The target is a homoserine dehydrogenase from a hydrothermal vent metagenome, possibly a single domain of it.

Target sequence: MAMVKTRFKVVVLGLGRVGSTFLLKLSQIENVGIDIVAAVEKDSTALGHSIAESSNIPVYTNPREIVKLGEAIDIIFDLTGSAETRKLLRADLARAGNQHTVLVTEVMAHFIWNLMDEVGGLPDFHHDTGY

Starting nanobody, numbered sequentially along the chain: QVQLVESGGGLVQAGGSLRLSCAASGRTSSIFVVAWFRQAPGKEREFVAAVAGRSITNYADSVKGRFTISRDNAKNTVFLQMNSLKPEDTAVYYCAAGILLGNLGDEDDYDYWGQGTQVTVSS

Modelled complex:
Amino acid sequence: MAMVKTRFKVVVLGLGRVGSTFLLKLSQIENVGIDIVAAVEKDSTALGHSIAESSNIPVYTNPREIVKLGEAIDIIFDLTGSAETRKLLRADLARAGNQHTVLVTEVMAHFIWNLMDEVGGLPDFHHDTGY
Amino acid sequence: QVQLVESGGGLVQAGGSLRLSCAASGRTSSIFVVAWFRQAPGKEREFVAAVAGRSITNYADSVKGRFTISRDNAKNTVFLQMNSLKPEDTAVYYCAAGILLGNLGDEDDYDYWGQGTQVTVSS
Repeated sequence: MAMVKTRFKVVVLGLGRVGSTFLLKLSQIENVGIDIVAAVEKDSTALGHSIAESSNIPVYTNPREIVKLGEAIDIIFDLTGSAETRKLLRADLARAGNQHTVLVTEVMAHFIWNLMDEVGGLPDFHHDTGY
Repeated sequence: QVQLVESGGGLVQAGGSLRLSCAASGRTSSIFVVAWFRQAPGKEREFVAAVAGRSITNYADSVKGRFTISRDNAKNTVFLQMNSLKPEDTAVYYCAAGILLGNLGDEDDYDYWGQGTQVTVSS
């Protein structure tokens, strides 16, 4: 019988309004084991930066630093709205030989958001989504 | 759509208490943050208090310790308990709701607004 994975180590990239809301929604899920092991936000004044720190979540300013955490990361949620960031991370993961970590774009995050809310969708507050 | 309806306003003596209610209807499951703003005659609308998610709260300095915001998700209702009221608290109080967490004091970060309820504190 195959082992059922019950805990997931995740990273949230981008702590703007969407990323900060997503991070808090993830942290409030009681029925799924989610460990938010890092967040990435280059702007130290962004709202989500202080929220992540108050929850003892390390915040990095450069998304490429996340690749150094290796295959310990199960999922990276890219909520930066930056196609450039997404492209760089995909290249870095490939260069590192990491075939485990899944990079989740805004489309899939939107889908997961809807599941968390049972009904409804992510608001379109990112006019340039970058994917 | 989400509709917000405030209630509980009225006239009260200084030092008294009032409890405001903000009832939400429609697609309420998408609401992440609810806030109260107020506007006194001749003044700009200002932030009073907000609740985000389950229990994250924030208050304007002028009301901290006197006002308490709370949320009853089963009834889709947010309350503002106002104690030790002062004449300076006289204003129209507005309920606002947002789908995303933003700058809590920034009116532009809220998506839905109620019509307001008058609170008058007599000296």

All structures and binding outcomes here are computer predictions; nothing has been measured experimentally.

## Design 1: L100Y

What does L100Y do in the binder's CDR3?

Result: It is predicted to impair binding severely. Leu100 lies against target Arg17, Val18 and Trp113, with a backbone hydrogen bond to Arg17. With tyrosine, the binder cannot be placed reliably, perhaps because the rigid ring fits poorly.

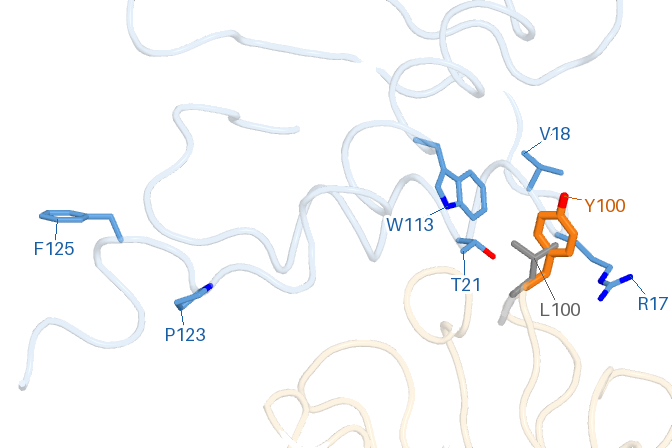
L100Y near target Arg17, Val18 and Trp113, with the old side chain gray, the new one orange and target residues blue. Here and below, any dashes link polar atoms that lie close in one sampled model; the description keeps to bonds found in a majority of the models.

## Design 2: S55T

Does S55T in CDR2 matter?

Result: Predicted binding is unchanged, so the starting design remains the current lead. Neither side chain holds a steady target contact, although the binder shifts and its Arg27 gains a salt bridge with target Glu118.

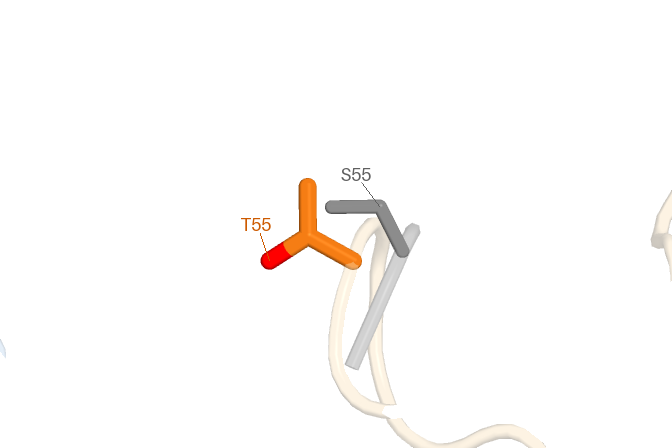
S55T, with no target residue near enough to draw.

## Design 3: I99V and G102Y

How does CDR3 respond to I99V with G102Y?

Result: The design ranks far worse. Binder Ile99 had rested on target Pro123, while Gly102 grazed target Arg17 and Leu47. No dependable pose remains. Tyrosine may crowd the loop, but either mutation could be responsible.

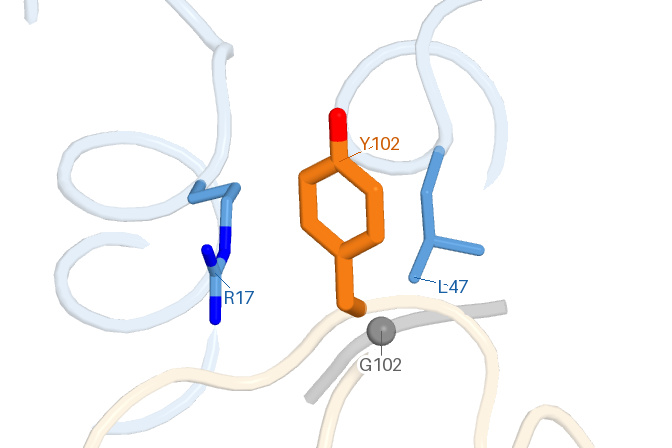
G102Y beside target Arg17 and Leu47.

## Design 4: I56Y

What happens when I56Y puts a ring in CDR2?

Result: Predicted binding is improved, making this the current lead. Ile56 touched target Leu24; in a shifted pose, tyrosine also reaches target Ile51. The broad ring probably covers more of this hydrophobic surface.

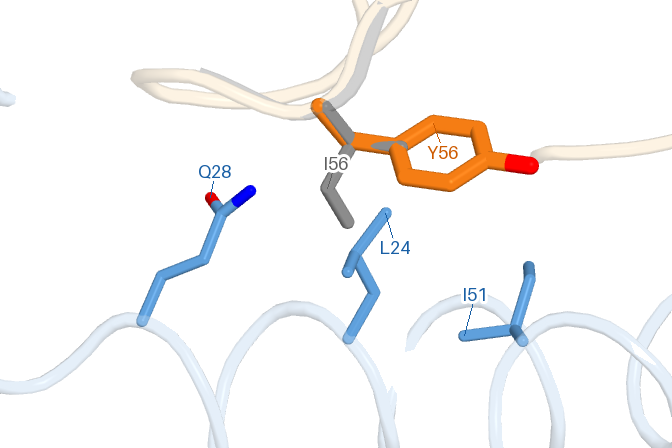
I56Y near target Leu24, Gln28 and Ile51, with the old binder overlaid on the new pose.

## Design 5: S29G

What follows when S29G removes a CDR1 side chain?

Result: The ranking holds level. Serine only brushed target Tyr131, and after a shift glycine brushes target Asp117 and Val119. The side chain seems to contribute little.

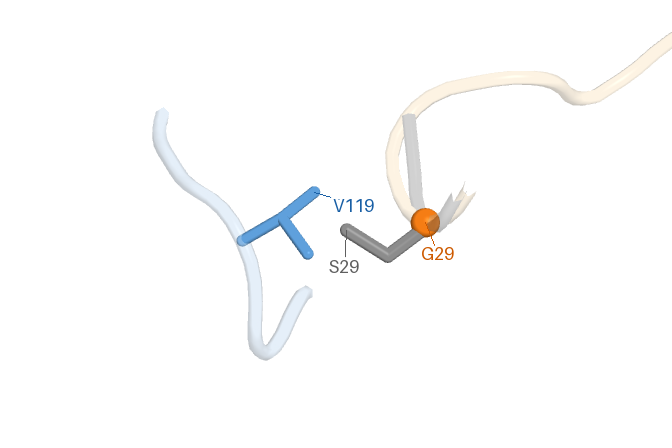
S29G near target Val119, with the old binder overlaid on the new pose.

## Design 6: F32L

Can leucine replace the CDR1 ring in F32L?

Result: Predicted binding is reduced. Phe32 covers target Thr21, Leu24 and Lys25, whereas leucine misses Lys25. The binder also moves, separating its Leu100 from target Arg17, so the cost may extend beyond the mutated site.

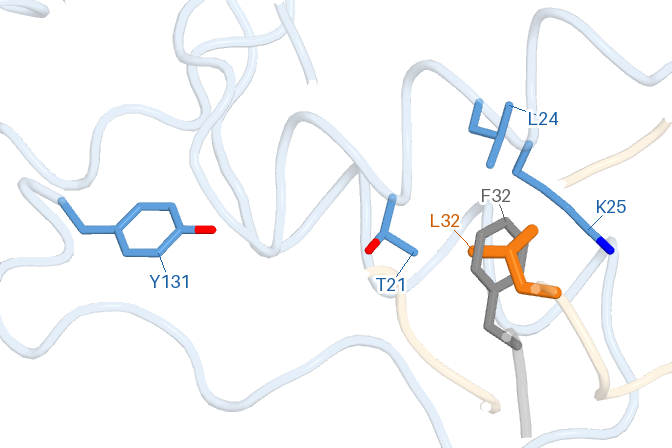
F32L among target Thr21, Leu24 and Lys25.

## Design 7: D109K

What does the charge reversal D109K do in CDR3?

Result: Predicted binding is essentially unchanged. Both residues lie against target Arg17 and share a backbone hydrogen bond with it. That bond needs no particular side-chain charge, which may explain the tolerance.

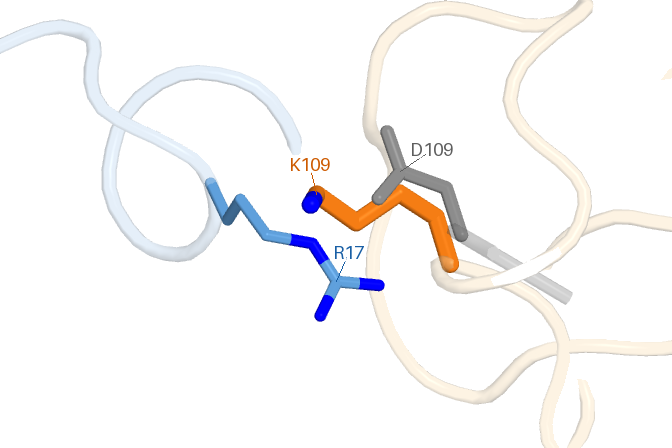
D109K beside target Arg17.

## Design 8: L101V

How does L101V, a shorter CDR3 side chain, fare?

Result: It ranks better and becomes the current lead. Valine keeps leucine's contacts with target Ser20, Thr21 and Ile51, including the backbone hydrogen bond to Thr21. It trades target Leu47 for Leu24 and loses a backbone bond to Arg17. The compact side chain may seat better, though the contacts offer no clear explanation.

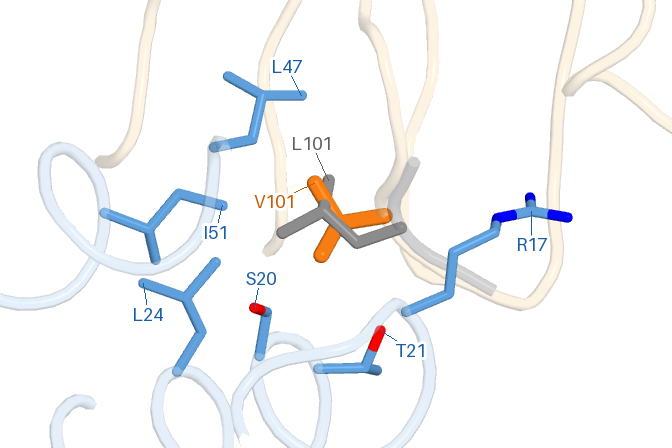
L101V among target Ser20, Thr21, Leu24, Leu47 and Ile51.

## Design 9: F32V and S55T

What comes of pairing F32V with S55T?

Result: The pair is predicted to improve binding and is carried into the current lead. Val32 retains the ring's contacts with target Thr21, Leu24 and Lys25. Binder Ser55 had skimmed target Gln28, but Thr55 hydrogen-bonds to target Ser54 and Ser55. Binder Tyr56 moves off target Leu24 and onto Leu47 and Ser50. S55T alone was neutral in an earlier background, so the mutations may cooperate.

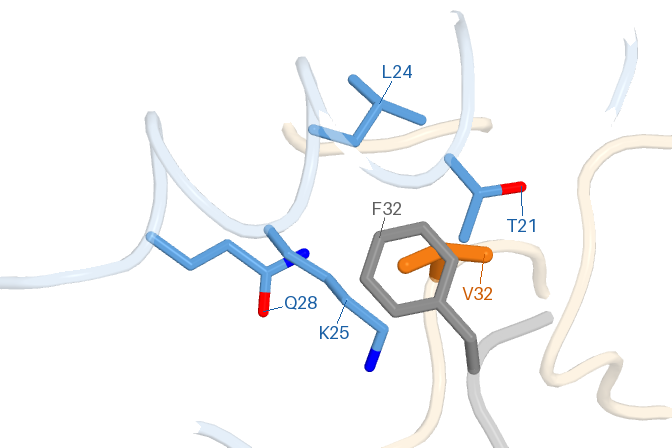
F32V near target Thr21, Leu24, Lys25 and Gln28.

## Design 10: Y56L and V101S

What is the effect of Y56L with V101S?

Result: Predicted binding is sharply reduced. Binder Tyr56 spanned target Leu47, Ser50, Ile51 and Ser54, and binder Val101 met target Ser20, Thr21 and Ile51. The new pose is too uncertain to read. Losing nonpolar surface around Ile51 is a plausible cause, but the mutations cannot be judged separately.

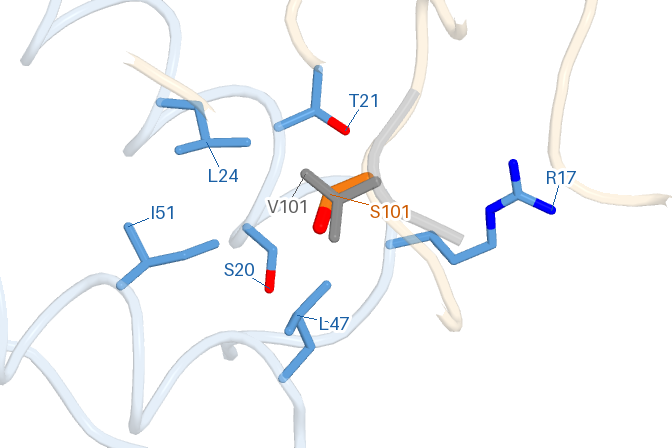
V101S near target Ser20, Thr21 and Ile51.

## Design 11: R27K and L100R

Do R27K in CDR1 and L100R in CDR3 make a difference?

Result: The design ranks about level with the current lead. Binder Lys27 preserves the salt bridge to target Glu118. Arg100 only grazes target Thr21 and Trp113, where leucine sat snugly; new CDR1 backbone hydrogen bonds may compensate.

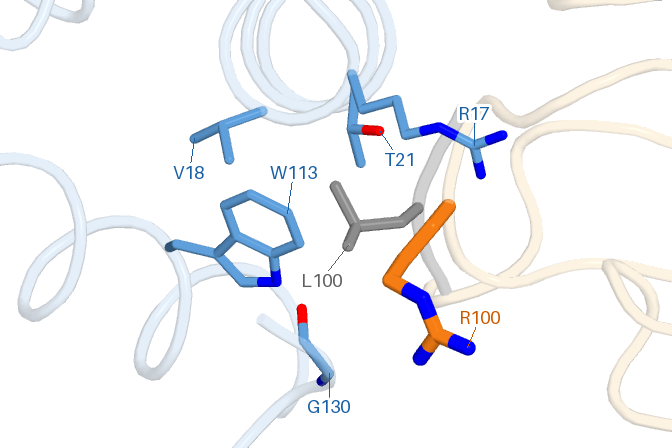
L100R near target Arg17, Thr21 and Trp113.

## Design 12: L100E

And what about a negative charge, through L100E?

Result: Predicted binding is unchanged. Glutamate keeps leucine's contact with target Trp113, gives up Thr21 and forms a salt bridge with Arg17. The cost of partly burying a charge may offset that pairing.

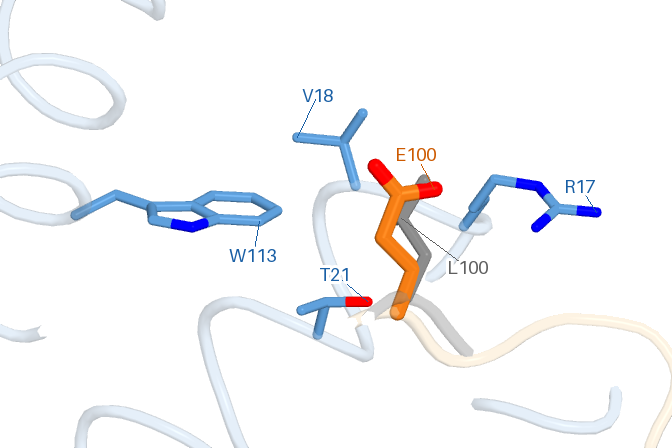
L100E near target Arg17, Thr21 and Trp113.

## Design 13: G53V

What does adding a CDR2 side chain with G53V do?

Result: It is predicted to impair binding greatly. Glycine lightly touched target Leu24 and Gln28; valine presses against both, plus Lys25. The binder shifts, its Val32 leaves Leu24, and its Thr55 loses hydrogen bonds to target Ser54. Valine seems to act as a wedge.

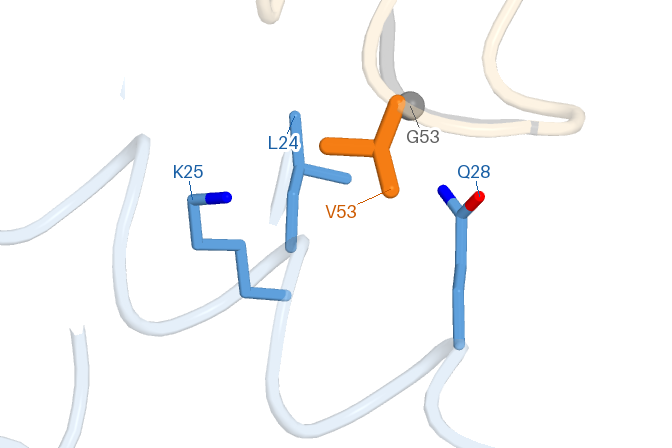
G53V against target Leu24, Lys25 and Gln28, with the old binder overlaid on the new pose.

## Design 14: R54Y, I99L, L100E and D109E

How do R54Y, I99L, L100E and D109E behave together?

Result: Predicted binding is improved, and all four enter the current lead. Binder position 54 exchanges a salt bridge with target Glu30 for a tyrosine resting on Gln28, which also gains hydrogen bonds with binder Ile31 and framework Arg71. In CDR3, Leu99 stays peripheral, Glu100 adds a salt bridge to target Arg17, and Glu109 keeps aspartate's. L100E alone was neutral, and no single mutation can claim the gain.

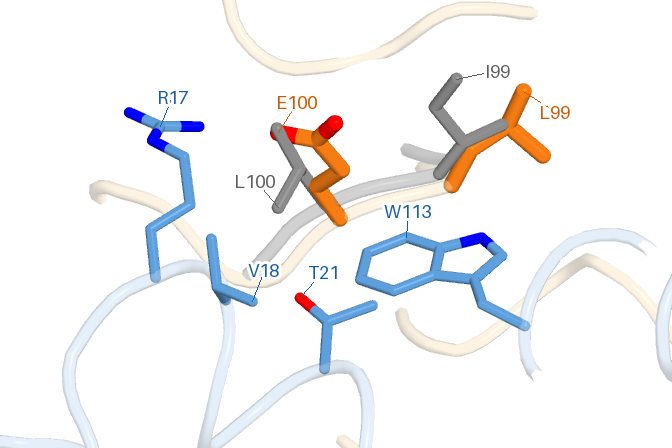
L100E and I99L near target Arg17, Thr21 and Trp113.

## Design 15: S30N

Does S30N in CDR1 change anything?

Result: The ranking hardly moves. A backbone hydrogen bond to target Lys25 gives way to contact with target Asp117, apparently an even trade.

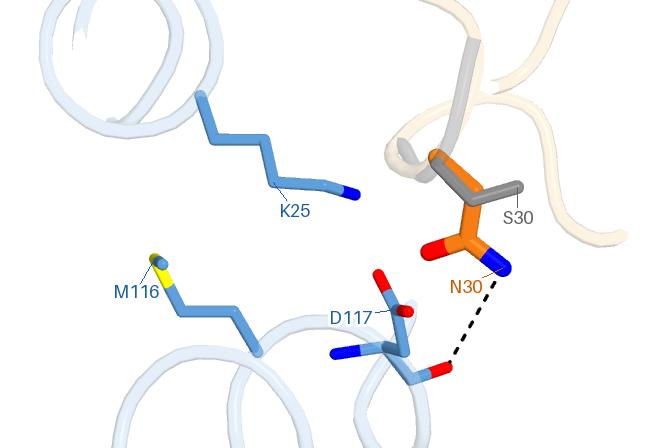
S30N near target Lys25, Met116 and Asp117.

## Design 16: V32N and E109D

Where do V32N and E109D take the design?

Result: It ranks worse. Binder Asn32 hydrogen-bonds to target Lys25 but loses valine's contact with Leu24, while binder Asp109 keeps the salt bridge to target Arg17. A polar amide beside Leu24 is the likelier culprit, though neither mutation is isolated.

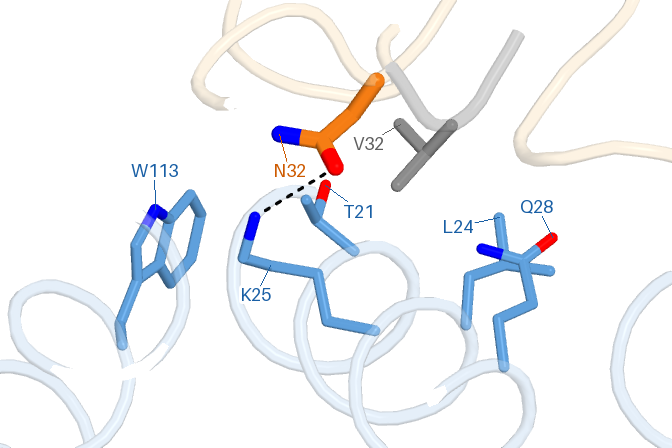
V32N among target Thr21, Leu24 and Lys25.

## What the target wants

Design 14 is the best overall and ranks far better than the start, with a confidently predicted interface. It carries F32V, R54Y, S55T, I56Y, I99L, L100E, L101V and D109E.

Final sequence: QVQLVESGGGLVQAGGSLRLSCAASGRTSSIVVVAWFRQAPGKEREFVAAVAGYTYTNYADSVKGRFTISRDNAKNTVFLQMNSLKPEDTAVYYCAAGLEVGNLGDEDEYDYWGQGTQVTVSS

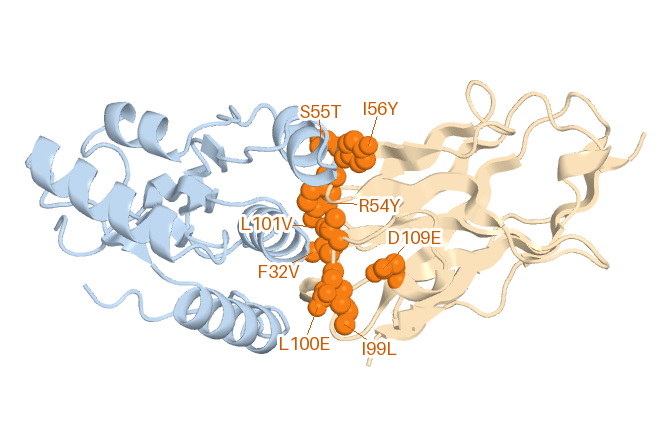
The final complex, with the target pale blue, the binder pale orange and changed side chains as orange spheres.

The predictions favor nonpolar cover for the target's helical surface around Thr21, Leu24, Leu47 and Ile51. Binder Tyr56 and Val101 supply a broad ring and a compact branch, each supported by a single mutation. Binder Val32 and Thr55 are favored as a pair, with threonine hydrogen-bonding to target Ser54 and Ser55.

Around that core, binder Tyr54 rests on target Gln28, binder Glu100 and Glu109 pair with target Arg17, and binder Arg27 pairs with target Glu118. Charge at 100 and 109 seems negotiable, since positive residues are tolerated in earlier designs.

The predictions argue against tyrosine at binder position 100, leucine at 32 and valine in place of Gly53. They also disfavor the combinations I99V with G102Y, Y56L with V101S, and V32N with E109D. Keeping the tight spots small and the core nonpolar appears to matter more than adding contacts.